Target, a glutathione S-transferase from Pseudomonadota: MSQFTLYDYVLSGNCYKIRLMAGLLNVAYDTVPVDFYPGLEHRGEAMRALNPSGTLPVLVAGELILSETQSMLGWLAASFDRSGMWYPVSDAGLHAQVLQWLGFSARLTASVGAARLNAMLDWPTDIETVRGAARKDLDELEVLLTDRVFAGQTWLVGDGPTIADIACFPYVALSPDAGFEHDGYPAIRNWLYAVRSLPGFVTMPGIHPLHELREAESDG

Starting minibinder, 66 residues: GDFREAIEYMDLKELKLMLERVVKFYLDLKEEYKNGDSENAEEILEEMDEAEKKREILEKIIKKRQ

Folding the sequences together gives this model.
Amino acid sequence: MSQFTLYDYVLSGNCYKIRLMAGLLNVAYDTVPVDFYPGLEHRGEAMRALNPSGTLPVLVAGELILSETQSMLGWLAASFDRSGMWYPVSDAGLHAQVLQWLGFSARLTASVGAARLNAMLDWPTDIETVRGAARKDLDELEVLLTDRVFAGQTWLVGDGPTIADIACFPYVALSPDAGFEHDGYPAIRNWLYAVRSLPGFVTMPGIHPLHELREAESDG
Amino acid sequence: GDFREAIEYMDLKELKLMLERVVKFYLDLKEEYKNGDSENAEEILEEMDEAEKKREILEKIIKKRQ
């Protein structure tokens, strides 16, 4: 039984955030494929009537229409995760930390995502500025995840995965499409492994095996 | 979980790269301390001490795995 409709482009990292979250929550949905490239259908009259910004993804659930991935992730967790693990809104501190990471995920879209779009589709952008920002964001994430590891924590927030991890994962995992390999980022590689190991994980084109595949884990 | 769980699953190459980054961070702090004003000196020294503790932990684990 379908719970929402996703207007989707298969190669989009932002659309993938929603596909991944639905997989992890075991939520059924319908997909409306959008010819983002080369047709630019997302900019057409019909799509702009649905989402005036002309962006993907768009999530539709009855009369609810969402056009920002952060709100879509929040809605999915609040609607379908009874445990509260994915979006811990009842703990003000954890909630605030998730919101902070959702903001960082928007930075990743603007940096790594934009560099990837240029590399894959020759999409117009100030590529030198965008690549500089992407390197800075990945370096910052590596430092933050290193601190998490020393605190005994795998995930960005708290003791388990949240929508913070899902919001940030796609463009970090897809960074090799933009020429940002994971080889020099041990904490990021560890975290990518952890996310890929979640029950219900689904992949997409462009999420490649880590260059240095780990041996099979005996307990995992 | 605890720190040892988080790093016991990293391979040796990952641990050595993490050590390189911790050492680099320490050296950057040391240079900042030499060139910074006294207002931030206590915070910088605290961060340097934490980086040294991380370095020691990583070096012990790397040695044990070799």

The site was mostly helical, with a nonpolar patch formed by target V149, F150 and P186 and charges at E142, D147 and R189. Binder F3, M18, K54 and L58 gathered around F150, while E14 and L17 lay against P186. Every residue numbered above 66 here belongs to the target, and the rest belong to the binder.

All structures were computed, and each verdict on binding is a prediction from a modeled interface, not a measurement. Each step was made on the incumbent, the best design up to that point.

## Step 1: G1Y

The swap G1Y was predicted to reduce affinity. G1 had made a backbone hydrogen bond with the backbone of target G152, and the tyrosine variant could not be placed reliably. Glycine's flexibility may have suited that close approach better than a bulky ring. The starting design remained the incumbent.

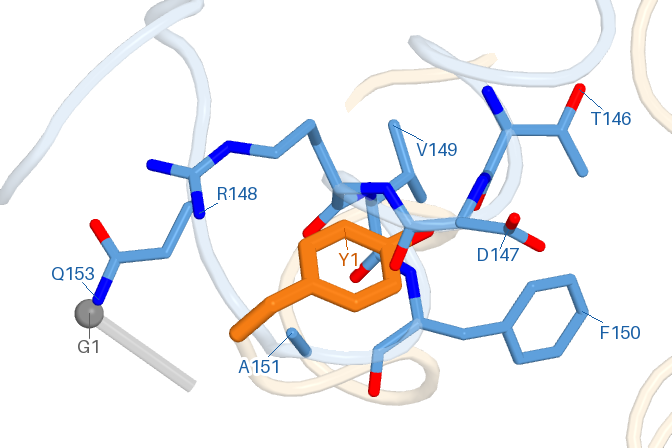
G1Y laid onto the earlier pose, with the old residue gray, the new one orange, and target residues including V149, F150 and A151 blue. In every panel, a dashed line is a polar contact in that particular model; the text goes by what most predictions agree on, which may be fewer bonds.

## Step 2: G1E and M18W

Adding G1E and M18W was expected to weaken binding. M18, on helix 2, had rested against target T146, F150 and A187, and the variant had no dependable pose. Tryptophan may have been too bulky for a space filled by flexible methionine, but the loss of glycine could also have been responsible.

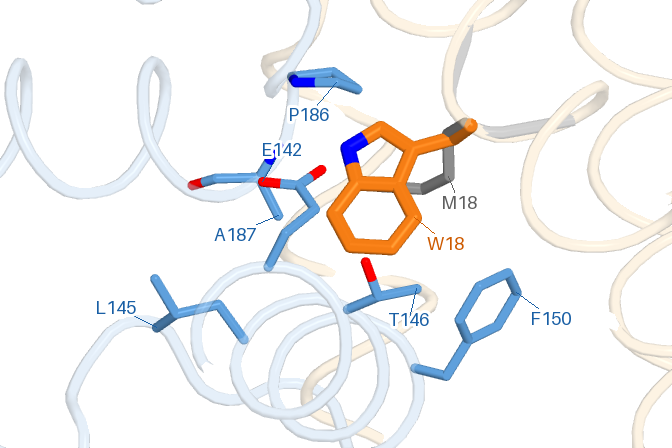
M18W overlaid on the earlier pose, near target T146, F150 and A187.

## Step 3: F3Q

The F3Q mutant was predicted to bind about as well as the incumbent, and was not kept. F3 had touched target V149 and F150, whereas glutamine held no lasting contact. The binder shifted, bringing I7 and I57 onto F150 and M18 onto P186, which plausibly made up for the missing ring.

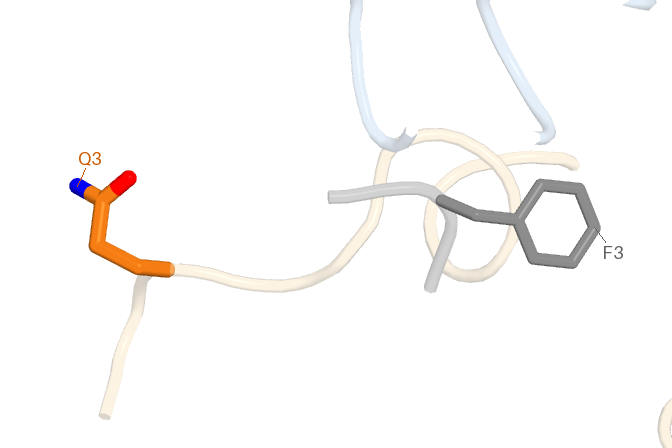
F3Q with the old binder laid onto the new pose and no target residue close enough to draw.

## Step 4: M18R, R21G, K54M and L58R

There was reason to expect weaker binding from M18R, R21G, K54M and L58R together. M18, K54 and L58 had all contacted target F150, K54 had paired with D147, and R21 had hydrogen-bonded to the G184 backbone. No convincing pose emerged. New charges around a nonpolar patch were probably unfavorable, though no single swap could be blamed.

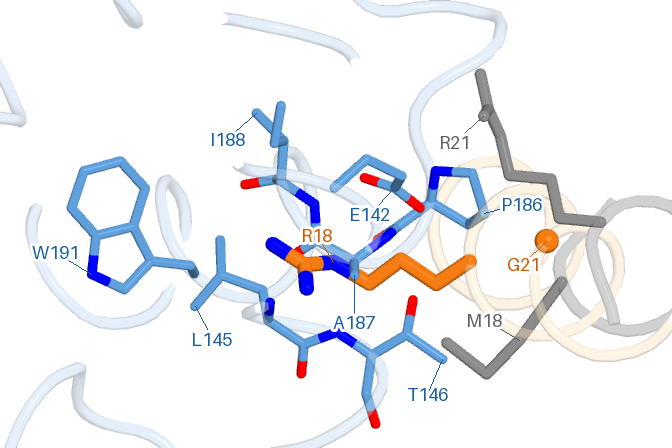
M18R and R21G overlaid on the earlier pose, near target E142, T146 and P186.

## Step 5: D11R and L58W

The variant with D11R and L58W was expected to bind less tightly than the incumbent. Loop residue D11 had no consistent partner then, and L58 on helix 3 lay against target F150. The new placement was uncertain, so repulsion from target R189 and crowding at F150 were only possible explanations.

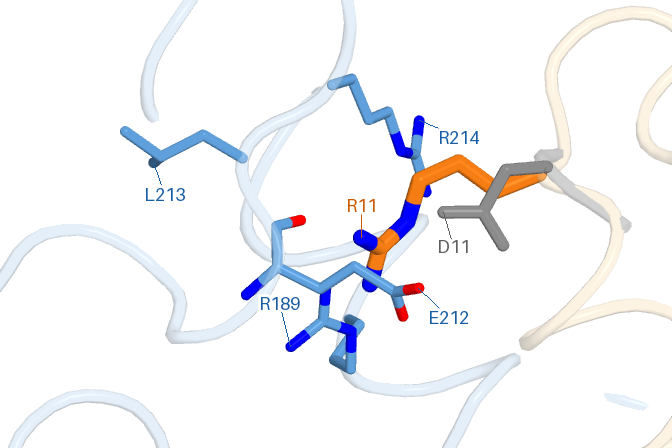
D11R overlaid on the earlier pose, near target R189 and R214.

## Step 6: K54Q

In the K54Q variant, predicted binding was weaker than in the incumbent. K54 had reached from helix 3 to form a salt bridge with target D147 while leaning on F150. Neutral glutamine cannot keep that charge pairing, a plausible cost in this background, although there was no trustworthy pose to confirm it.

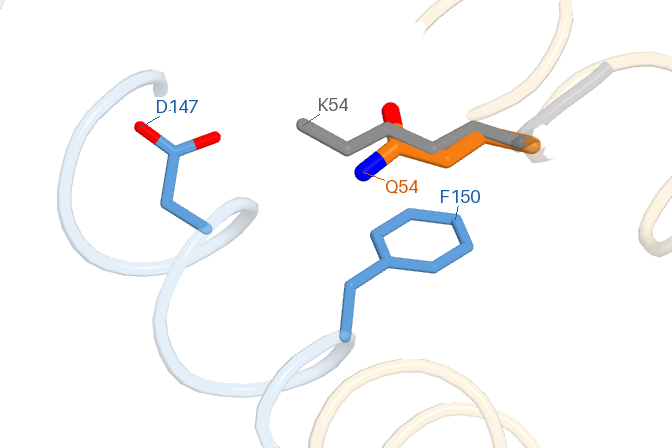
K54Q overlaid on the earlier pose, beside target D147 and F150.

## Step 7: L17S

L17S was computed to be affinity-reducing. The leucine on helix 2 had covered target P186, and the serine variant's position was left unresolved. A small polar side chain probably offered too little surface to the proline ring, and serine also tends to favor helices less than leucine does.

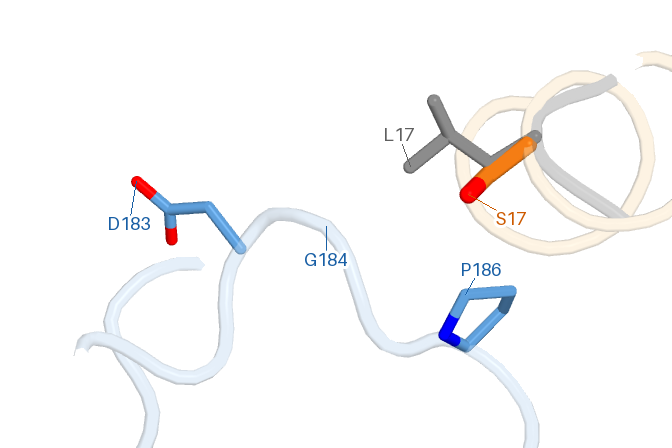
L17S overlaid on the earlier pose, near target D183, G184 and P186.

## Step 8: E14D

Adding E14D was predicted to make binding far tighter, and this variant became the incumbent. E14, on helix 2, had touched target P186 and formed a salt bridge with R189. Aspartate kept both interactions and also packed against R189, while binder I57 gained contact with F150. Holding the same charge on a side chain one methylene shorter may have let the surfaces sit closer.

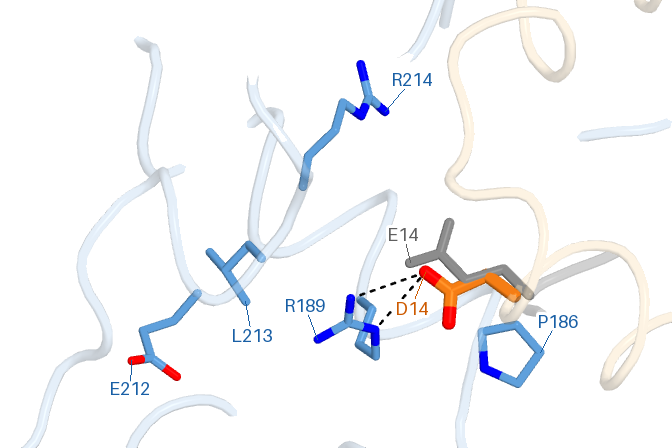
E14D beside target P186 and R189.

## Step 9: D11T

The D11T mutant was expected to bind more avidly than the incumbent, and was carried forward. With D14 in place, D11 had paired with target R189, touched R214 and hydrogen-bonded to the E215 backbone, but it also sat near the negative charge of E215. Threonine only grazed R189, and binder R21 gained a salt bridge with E142. That gain and the relief of repulsion may have outweighed the lost contacts.

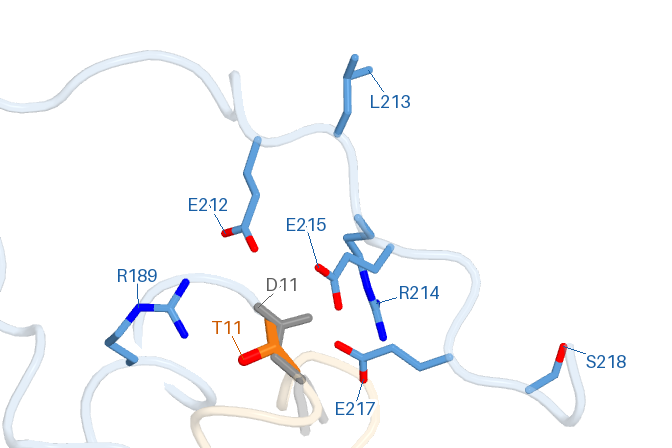
D11T near target R189, R214 and E215.

## Step 10: R21Y

There was reason to expect much weaker binding from R21Y. On helix 2, arginine had supplied the salt bridge to target E142 and a hydrogen bond to the G184 backbone. Tyrosine instead hydrogen-bonded to D139 and lay against D139, E142 and Y185. Elsewhere, binder I7 lost V149, Y9 lost its hydrogen bond to S197, and M10 lost P186. The ring's new contacts apparently could not repay the missing charge and those wider losses.

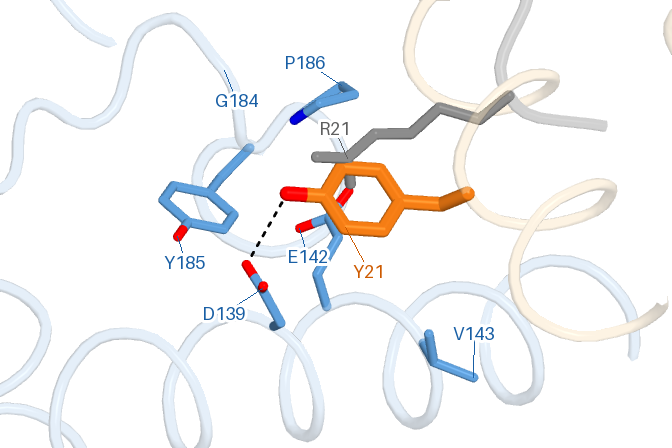
R21Y among target D139, E142, G184 and Y185.

## Step 11: M10V and I57L

The variant with M10V and I57L was predicted to bind far less tightly than the incumbent. Loop residue M10 had contacted target P186 and N190, with its backbone hydrogen-bonded to N190, and I57 had touched F150. Modeling gave no reliable arrangement afterward. Short, branched valine may have lacked methionine's reach, but its effect could not be separated from that of I57L.

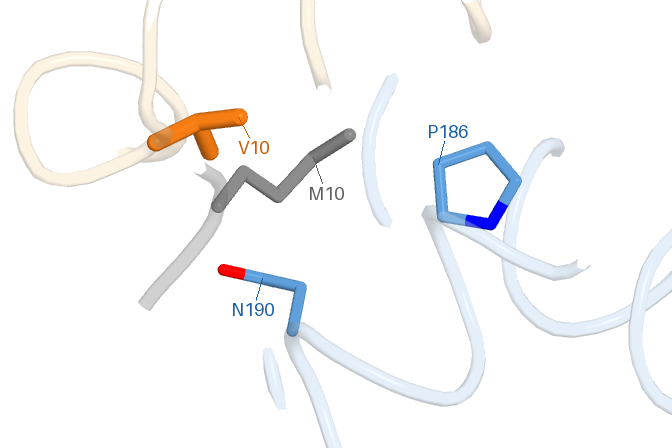
M10V near target P186 and N190.

## Step 12: A6V and R65Y

With A6V and R65Y, modeled binding was weaker than in the incumbent. On helix 1, valine kept alanine's contacts with target V149, G152 and Q153 and its backbone hydrogen bond to N190. Position 65 had no steady partner either way. Binder M18 gained P186, but I7 lost V149 and R21 lost its E142 salt bridge. Extra bulk at position 6 might have nudged the binder, though neither swap was tested alone.

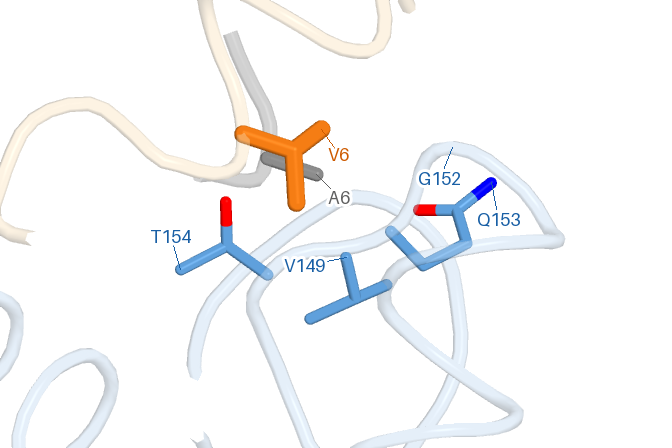
A6V beside target V149, G152 and Q153.

## Step 13: E8R, T11D, F25M and K54Q

The combination of E8R, T11D, F25M and K54Q was predicted to enhance affinity, and became the incumbent. Position 8 still only brushed target N190, while the restored D11 paired with R189. M25 reached F150, which F25 had not steadily done. Q54 gave up the D147 salt bridge but stayed against F150 and hydrogen-bonded to its backbone.

Elsewhere, M10 gained V149, M18 gained P186, and R21 hydrogen-bonded to T146. I7 left V149, and M10 lost both P186 and its backbone bond to N190. Fuller engagement of F150 may have helped, but no swap could take sole credit. K54Q alone had ranked worse, and T11 had earlier beaten D11, so these swaps either depended on context or were offset by their companions.

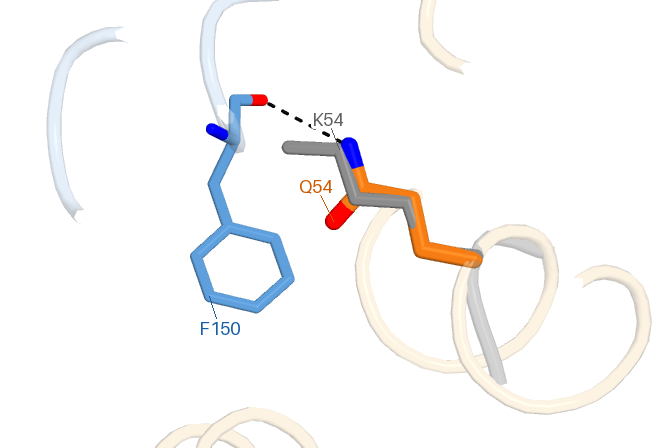
K54Q beside target F150, with the old binder laid onto the new pose.

## Step 14: G1Y, R8N, M10Q and Q54L

Adding G1Y, R8N, M10Q and Q54L was expected to make binding far weaker. G1 and R8 had made only glancing contact, but M10 had rested on target V149 and N190, and Q54 had bonded to the F150 backbone. The variant could not be positioned with confidence. Making position 10 polar and removing the amide at 54 were both plausible causes, and G1Y had already fared poorly alone.

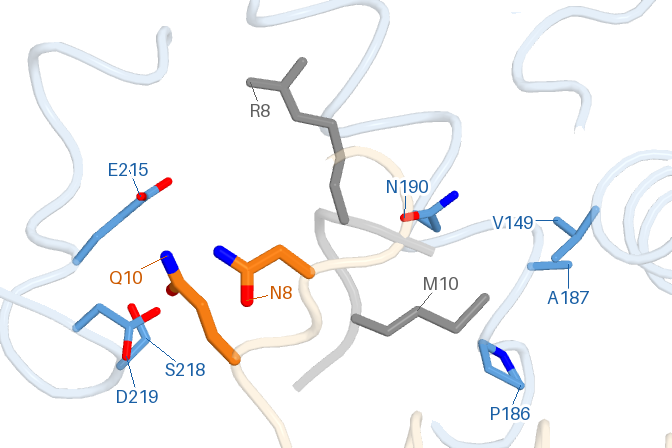
M10Q and R8N overlaid on the earlier pose, near target V149, P186 and N190.

## Step 15: L17I and R65L

The mutant with L17I and R65L was predicted to bind more avidly than the incumbent, and replaced it. L17 had touched target G184 and P186, while isoleucine kept only P186. Position 65, on helix 3, again made no lasting contact. Unlike the earlier serine, isoleucine preserved a nonpolar surface for the proline, but the contacts did not explain the gain.

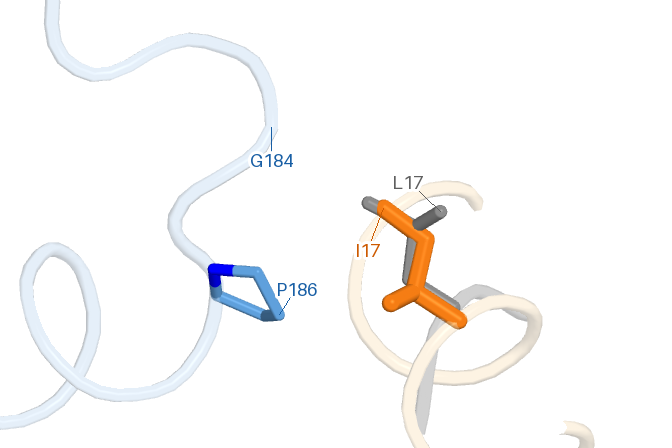
L17I beside target G184 and P186.

## Step 16: Q54F

There was reason to expect much weaker binding from Q54F. Phenylalanine still lay against target F150 but could not hydrogen-bond to its backbone. Binder D2 lost its backbone bond to G152, and M10 and M18 both left V149. New contacts of I7 with V149, M10 with P186 and I17 with G184 apparently did not compensate, suggesting that glutamine's polar tip had helped position the binder.

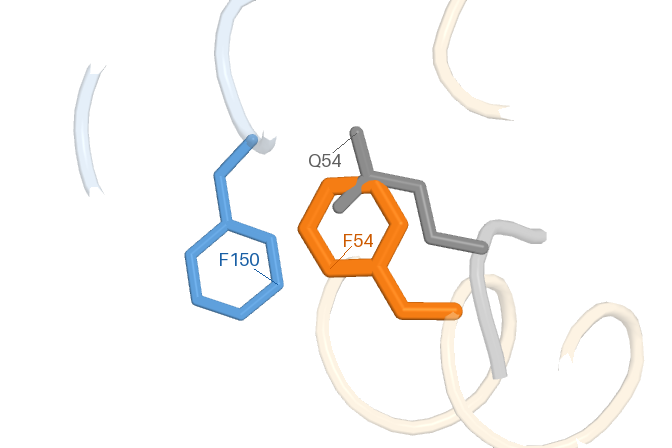
Q54F beside target F150.

## The best design and what the predictions favored

The best design came from step 15: GDFREAIRYMDLKDLKIMLERVVKMYLDLKEEYKNGDSENAEEILEEMDEAEKQREILEKIIKKLQ

It differed from the start by E8R, E14D, L17I, F25M, K54Q and R65L, and was predicted to bind far better, with a confidently modeled interface.

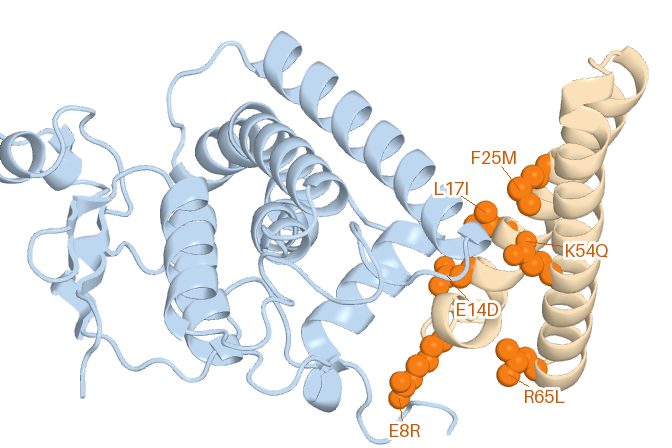
The final complex, with the target pale blue, the binder pale orange, and side chains that differ from the start as orange spheres.

The predictions favored nonpolar cover for target V149, F150 and P186, supplied by binder F3, M10, I17, M18, V22 and M25, although F3 was replaceable early on. Around that patch they favored polar anchors: a short aspartate at 14 for target R189, arginine at 21 for E142 and T146, and a side chain at 54 able to make a polar contact while touching F150. Binder A6 and Y9 held N190 through their backbones, and Y9 also reached Y193, A194 and S197.

The preferred residues at 11 and 54 may depend on the rest of the design. Single swaps argued against aromatic rings at 1, 21 and 54 and against serine at 17. Less directly, combined swaps argued for keeping position 6 small and leaving the methionines at 10 and 18 in place.